Client: The target is a UTRA domain-containing protein from Hyphomicrobiales.

Target sequence: MPVEIDRPVAGDEVVLLERTTPQRYREWLIALTGGIEGVPAEIRNRIPAPEEELKTLLARMLPGDELWLARSRRFEPTALIGNRGIAVVRNGHAVWYRIGMHH

Starting nanobody, numbered sequentially: QVQLVESGGGLVQAGGSLRLSCAASGRHHNFPVLAWFRQAPGKEREFVAAVIFNWNHEYADSVKGRFTISRDNAKNTVFLQMNSLKPEDTAVYYCAAYIKVGNMRIHTGEIYWGQGTQVTVSS

Predicted starting complex, target first:
């Protein structure tokens, strides 16, 4: 079981990009990193399903909540500043955030 | 382009501990996969542990509870803390990093391997 990496956030700590699903989030991270085709099968075969990866985040959702791709407010990837991730959005505001990739 | 350098191997008595380090030389900080593999003489290389993106730590069943993988993004370094070592853990340990090759419209990745560091666990 992973150490808790979901943190509560104030709505202005992250910038919401677009609504998403666990599968689309997984695909987004893979595309941003150049794909995983070269990763050995022993590692690829151990990657959990997107929903299982996000199980603890999904468990925090209430009816009406949405998942959104998001980024940190401070964000300059060419300067290696910021992160990208996935947020639980409630009433239009991010309430939980998981970093998927640091820059 | 990218070189991986392992360190921290050595000789240790059964029940002991070692901490392996793997430093990546290069300007990349975005490694979707960092992993440790090992190979004993006469055996195939086997998976030990991986950090996949910023969220997944996976372990071979034979090392769960004894080994811990971690990363320090600020230094492009991955570590393997090995506790409760057994003679069966004796092997050359290799780190591996999946990195993005090319930055433009080429979305390919490569796995880079280190040279290995010997771990020997005596009875």
């Amino acid at each position: 079981m992973p150490v808790e990496i979901d943190r509560p956030v104030a709505g202005d700590e992250v910038v919401l990009l677009e609504r998403t699903t666990p599968q689309r989030y997984r695909e987004w991270l893979i595309a941003l990193t150049g794909g995983i085709e070269g990763v050995p099968a022993e590692i690829r075969n151990r990657i959990p399903a997107p929903e299982e990866e996000l199980k603890t985040l999904l468990a925090r959702m209430l009816p009406g909540d949405e998942l959104w791709l998001a980024r940190s407010r401070r964000f300059e990837p060419t300067a290696l500043i910021g992160n990208r991730g996935i947020a639980v959005v409630r009433n239009g505001h991010a309430v939980w955030y998981r970093i998927g990739m640091h820059h | 382009q990218v070189q991986l350098v392992e360190s921290g191997g050595g000789l240790v008595q059964a029940g002991g501990s070692l901490r392996l380090s793997c430093a990546a030389s290069g300007r990349h900080h975005n490694f979707p996969v960092l992993a440790w593999f090992r190979q004993a003489p006469g055996k195939e290389r086997e998976f030990v542990a991986a950090v996949i993106f910023n969220w997944n730590h996976e372990y071979a069943d034979s090392v769960k509870g004894r080994f811990t993988i971690s990363r320090d993004n600020a230094k492009n370094t991955v570590f393997l803390q090995m506790n409760s070592l057994k003679p069966e853990d004796t092997a050359v340990y290799y780190c591996a990093a999946y990195i993005k090759v090319g930055n433009m419209r080429i979305h390919t990745g490569e796995i880079y391997w280190g040279q290995g560091t010997q771990v020997t666990v005596s009875s």

Consultant: Every structure and every effect on binding described here comes from computation, not from an experiment.

Client: What does H107->L do in the binder's CDR3?

Consultant: It is predicted to be harmless, with no real gain. Neither histidine nor leucine holds a steady contact with the target, so the extra hydrophobicity appears to have nothing to work on. The starting design remains the running best.

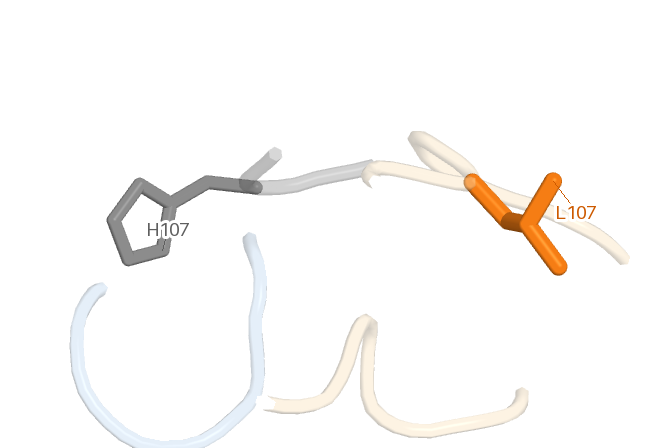
H107->L, with the old side chain in gray and the new in orange; target residues, blue in these close-ups, are too distant to appear. Dashes in these pictures mark polar contacts in a single prediction; only those that persist from model to model count as bonds in the text.

Client: How about F53->W together with N54->S, in CDR2?

Consultant: This mutant is predicted to strengthen binding and becomes the running best. The phenylalanine touches target I30 and T33, while the larger tryptophan also reaches R26 and L29 along that helix. S54 gives up the asparagine's hydrogen bond to target H102 but bonds to the backbone of target G100. Nearby, binder W55 trades target R26 for I5. Wider coverage of the helix may help, though the edits' contributions can't be separated here.

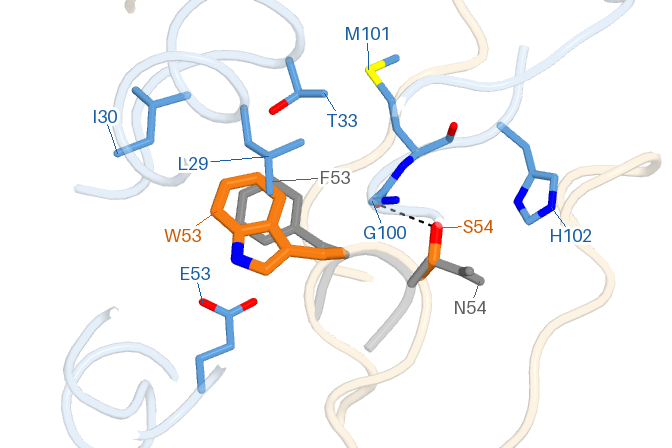
F53->W and N54->S beside target L29, I30, T33, E53 and G100 to H102.

Client: What happens with Y98->W in CDR3?

Consultant: Predicted binding is essentially unchanged, so Y98 stays. The tyrosine hydrogen-bonds to the backbone of target G35 and lies against the loop from there to V39. Tryptophan loses that bond and the contacts with target I36 and G38, but touches G34, G35 and V39. The loop seems to accept either ring.

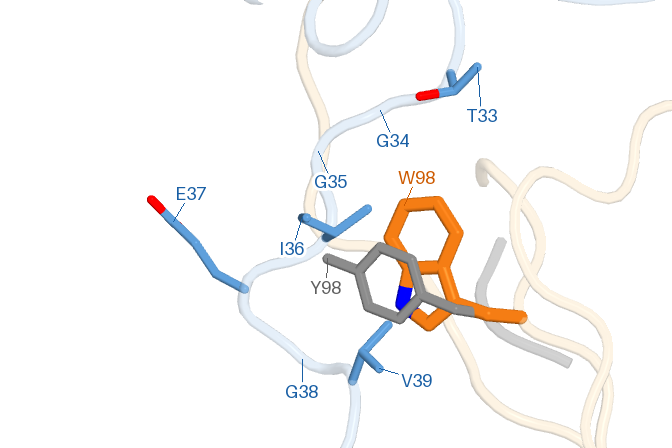
Y98->W against the target stretch from T33 to V39.

Client: And K100->F, also in CDR3?

Consultant: The model finds this mutant about as likely to bind, and it is not kept. The lysine hydrogen-bonds to the backbone of target A31 and touches T33 and G34, whereas phenylalanine retains only T33. Binder W53 picks up target I47, which may offset the loss.

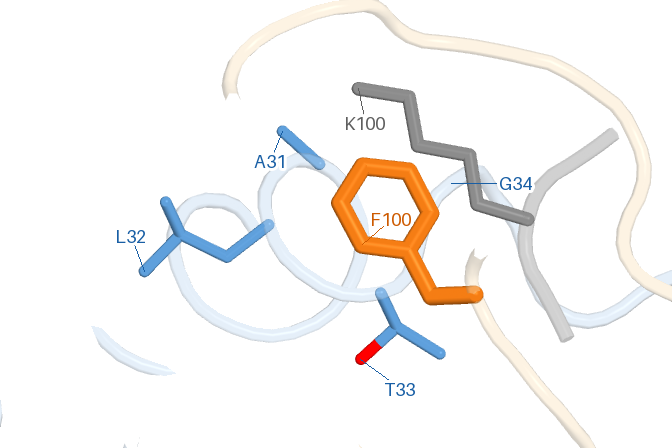
K100->F near target A31, L32, T33 and G34.

Client: What about V33->A in CDR1 with G109->Y in CDR3?

Consultant: The pair is predicted to diminish binding sharply and is dropped. Binder V33 sits against target V39 and I43, while binder G109 has no steady contact. The mutant yields no reliable pose, so its contacts can't be read. Alanine could leave a hydrophobic gap, or tyrosine could disturb a loop that relies on glycine's flexibility.

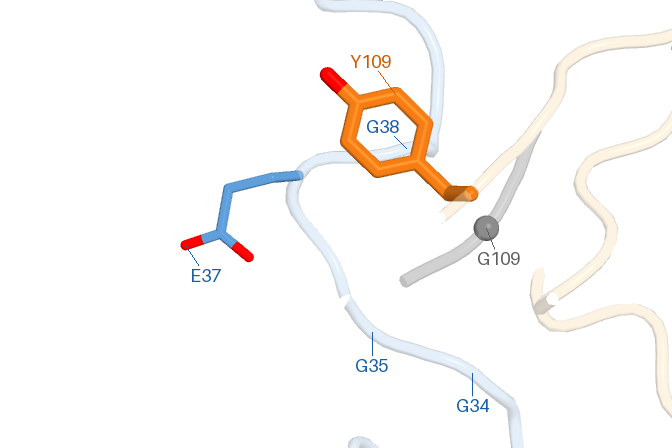
G109->Y, one edit of the pair, near target G34, G35, E37 and G38.

Client: How does S54->L fare in CDR2?

Consultant: It is predicted to boost binding greatly, and this mutant is the new running best. Serine's hydrogen bonds to target G100 give way to leucine packing along the target strand at I99, G100, M101 and H102. Binder W55 also gains a hydrogen bond to the backbone of target I99. Since glycine has no side chain, target G100 probably leaves room that a nonpolar group fills well.

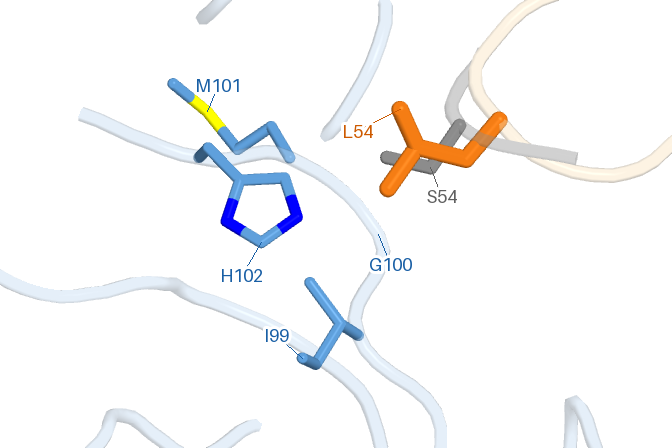
S54->L along target I99, G100, M101 and H102.

Client: What about its neighbor, with W55->Y?

Consultant: That is predicted to be harmful, so W55 stays. Tyrosine still touches target I5 and R98 but loses the hydrogen bond to the I99 backbone. Binder N56 gains a bond to target E53, apparently too little to compensate. Tryptophan's shape and hydrogen bonding may suit this spot better than a smaller ring does.

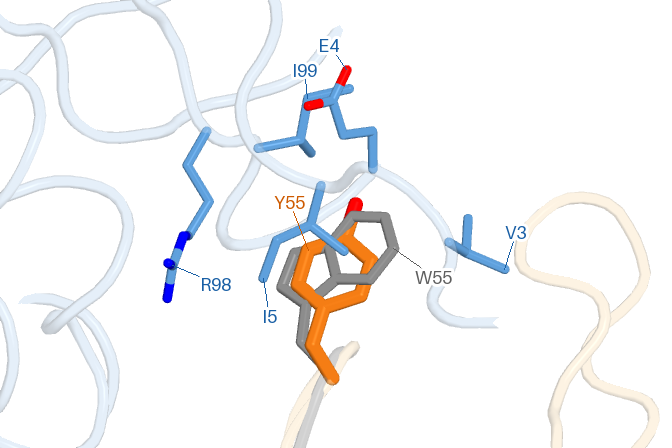
W55->Y near target V3, I5, R98 and I99.

Client: What does W53->L do in the same loop?

Consultant: By the model, this mutant is less likely to bind, and it is set aside. The tryptophan spans target R26, L29, I30, T33, I36 and E53, and hydrogen-bonds to T33. Leucine touches only L29 and T33, and its side chain cannot hydrogen-bond. Being hydrophobic seems insufficient without the broad ring.

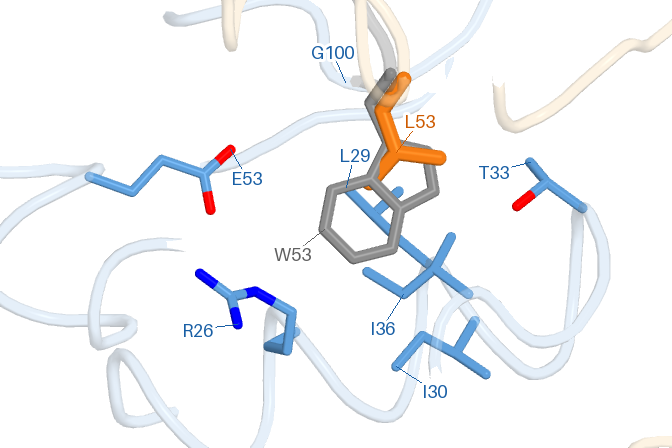
W53->L among target R26, L29, I30, T33, I36 and E53.

Client: How about P32->I in CDR1 plus G109->K in CDR3?

Consultant: Together they are predicted to weaken binding, and neither is kept. Isoleucine touches target T33 just as proline does, while lysine finds no steady partner where glycine grazes target G35. Binder F37 also loses target P40, and binder K100 loses target T33. Replacing proline or glycine can reshape a loop, but either edit could be responsible.

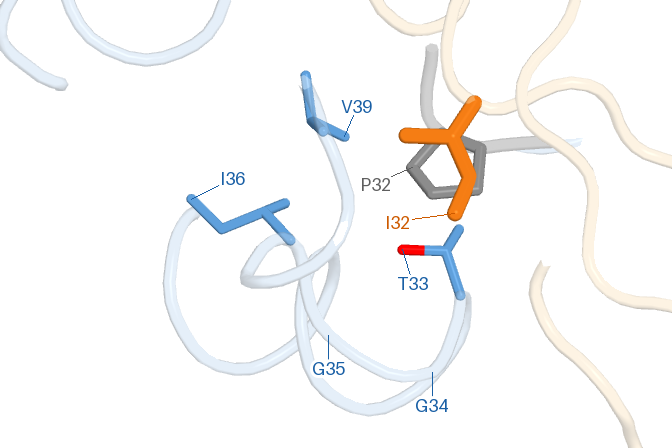
P32->I, one edit of the pair, near target T33 to I36 and V39.

Client: And L54->A in CDR2 combined with Y98->R in CDR3?

Consultant: This mutant is far less likely to bind, by the model, so the running best stands. No trustworthy pose emerges. Alanine is presumably too short to reproduce leucine's packing on target I99 to H102, and arginine puts a charge where tyrosine meets the largely nonpolar target G35, I36, G38 and V39. The blame can't be assigned to one edit.

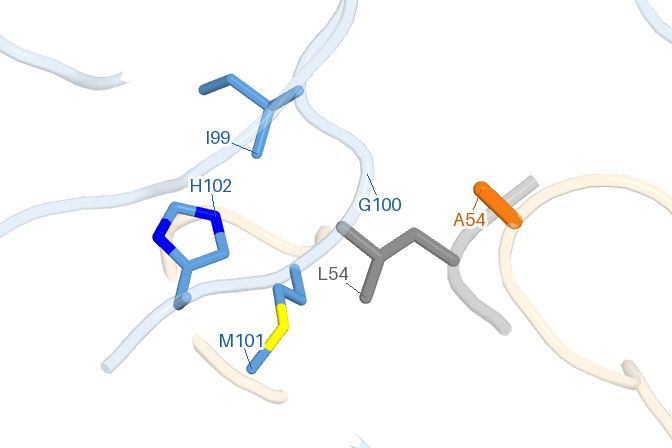
L54->A, one edit of the pair, beside target I99 to H102.

Client: What does I111->F do in CDR3?

Consultant: It is predicted to be helpful and is carried into the running best. Isoleucine touches only target P40, whereas phenylalanine reaches I43 too. The ring probably extends the hydrophobic cluster that binder V33, F37, F47, A50 and I52 form around target I43. In CDR2, binder W53 also gains target I47, and binder N56 hydrogen-bonds to target E53.

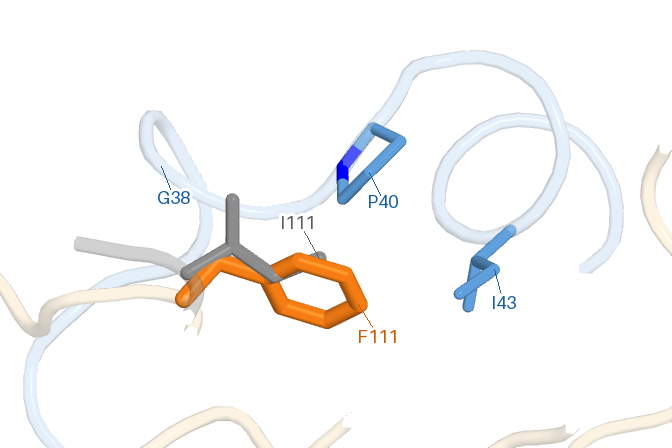
I111->F beside target G38, P40 and I43.

Client: With F111 in place, what does W53->L do?

Consultant: Again it is predicted to diminish binding, and W53 stays. Leucine keeps only target L29, losing R26, I30, T33, I47 and E53, including the hydrogen bond to T33. The same result in both backgrounds supports the idea that this site needs a large side chain.

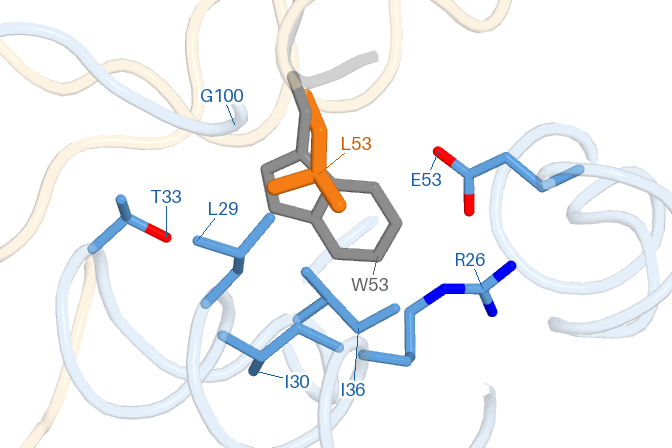
W53->L in the F111 background, near target R26, L29, I30, T33 and E53.

Client: What about V33->P in CDR1 with F111->Y in CDR3?

Consultant: The combination is predicted to be very harmful and is discarded. Both positions lose target I43: proline holds only V39, and tyrosine lies on V39 and P40. Hydrogen bonds from binder N56 to target E53 and from binder Y98 to target G34 also disappear. Proline's backbone constraint or tyrosine's polar hydroxyl could disrupt the cluster, but neither is isolated.

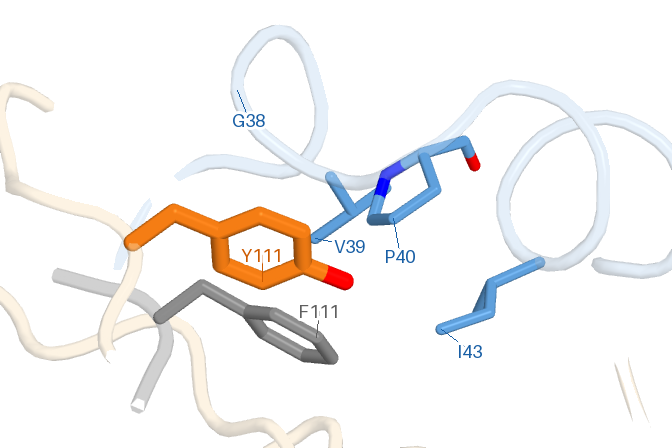
F111->Y, one edit of the pair, near target G38, V39, P40 and I43.

Client: How does Y98->N fare in CDR3?

Consultant: It is predicted to be harmless but no improvement, so tyrosine remains. Asparagine keeps the hydrogen bond to the target G35 backbone and the contact with V39, while losing G34 and G38. Binder K100 gains a bond to the backbone of target A31. With tryptophan and asparagine both tolerated, binder position 98 appears to need neither a ring nor a particular size.

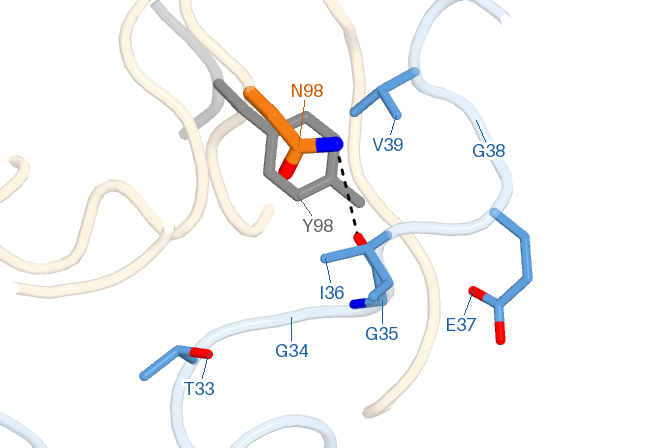
Y98->N against the target stretch from T33 to V39.

Client: And W55->G in CDR2?

Consultant: Glycine is predicted to weaken binding there and is not adopted. It only brushes target I5, losing the packing on R98 and the hydrogen bond to the I99 backbone. Tyrosine lacks that bond too, which suggests that it matters, although glycine may also loosen the loop.

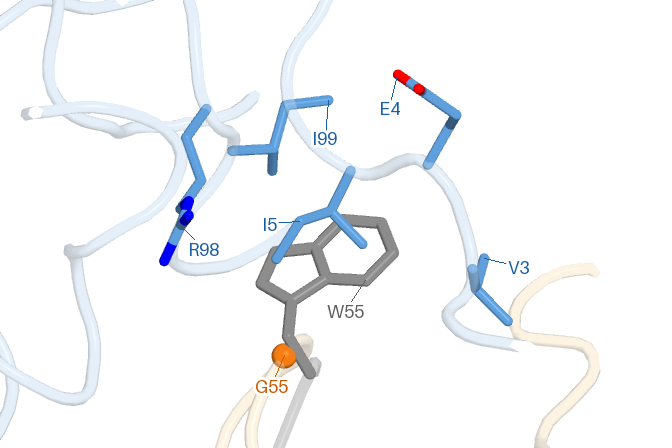
W55->G near target V3, I5, R98 and I99.

Client: What does L54->I do next door?

Consultant: Predicted binding holds about level, and leucine stays. In the running best, leucine touches target I99, G100 and H102; isoleucine covers these and M101. The strand seems to welcome a nonpolar side chain of this size, whichever way it branches.

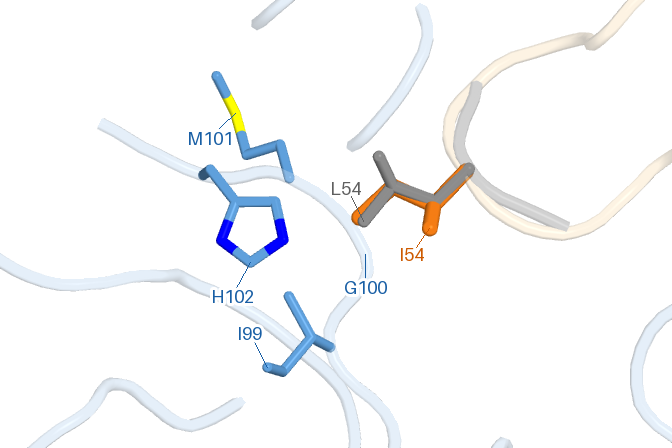
L54->I along target I99 to H102.

Client: What about V33->L in CDR1?

Consultant: The model makes this mutant less likely to bind, so valine is retained. Leucine touches the same target V39 and I43, but binder F111 loses target I43 and binder N56 loses target P48. The longer side chain may crowd the cluster and displace its neighbors.

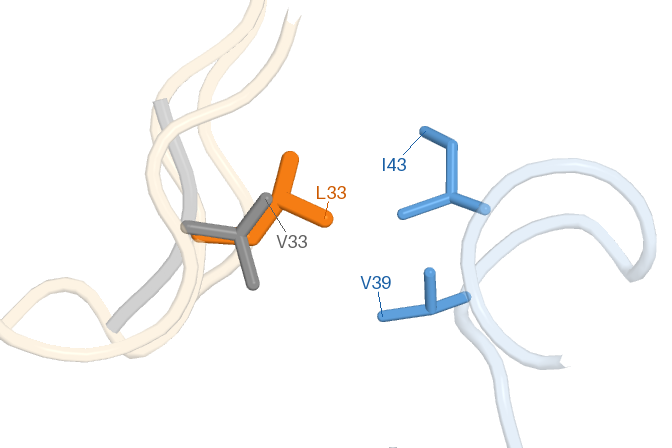
V33->L beside target V39 and I43.

Client: And A35->K, also in CDR1?

Consultant: It is predicted to weaken binding severely and is rejected. The alanine lies just within reach of target I43, and with lysine the model finds no dependable pose. A long, charged side chain probably cannot fit into this hydrophobic cluster.

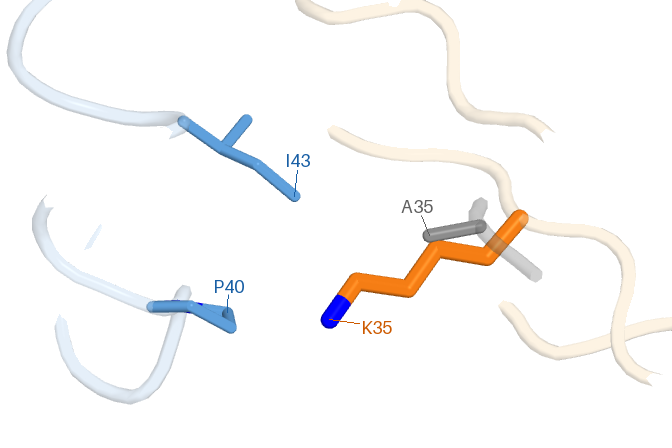
A35->K near target P40 and I43.

Client: Which design comes out best overall?

Consultant: The one carrying F53->W, N54->L (by way of serine) and I111->F. It is predicted to bind far more strongly than the start, and its modelled interface is confident.

Final sequence: QVQLVESGGGLVQAGGSLRLSCAASGRHHNFPVLAWFRQAPGKEREFVAAVIWLWNHEYADSVKGRFTISRDNAKNTVFLQMNSLKPEDTAVYYCAAYIKVGNMRIHTGEFYWGQGTQVTVSS

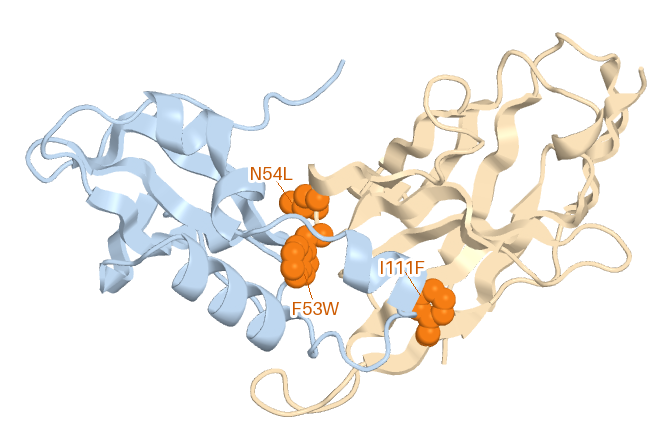
The final complex, with the target in pale blue, the binder in pale orange and the side chains that differ from the start as orange spheres.

Client: So what does this target want from a binder?

Consultant: The predictions favor well-fitted hydrophobic packing in three places. The target helix from R26 to T33 suits a broad tryptophan at binder position 53. The target strand from R98 to H102 suits leucine or isoleucine at binder 54, with tryptophan at 55 bonding to its backbone. The target patch of V39, P40 and I43 suits a compact valine at binder 33, a small alanine at 35 and phenylalanine at 111. Binder F37, F47, A50 and I52 complete that cluster, though they are never varied.

Binder positions 98, 100 and 107 tolerate the single edits tried, without predicted gain. The predictions argue against shrinking binder W53 or W55, and against crowding target I43 or placing a charge beside it. Replacing binder P32 or G109 also looks risky, but that evidence comes only from paired edits.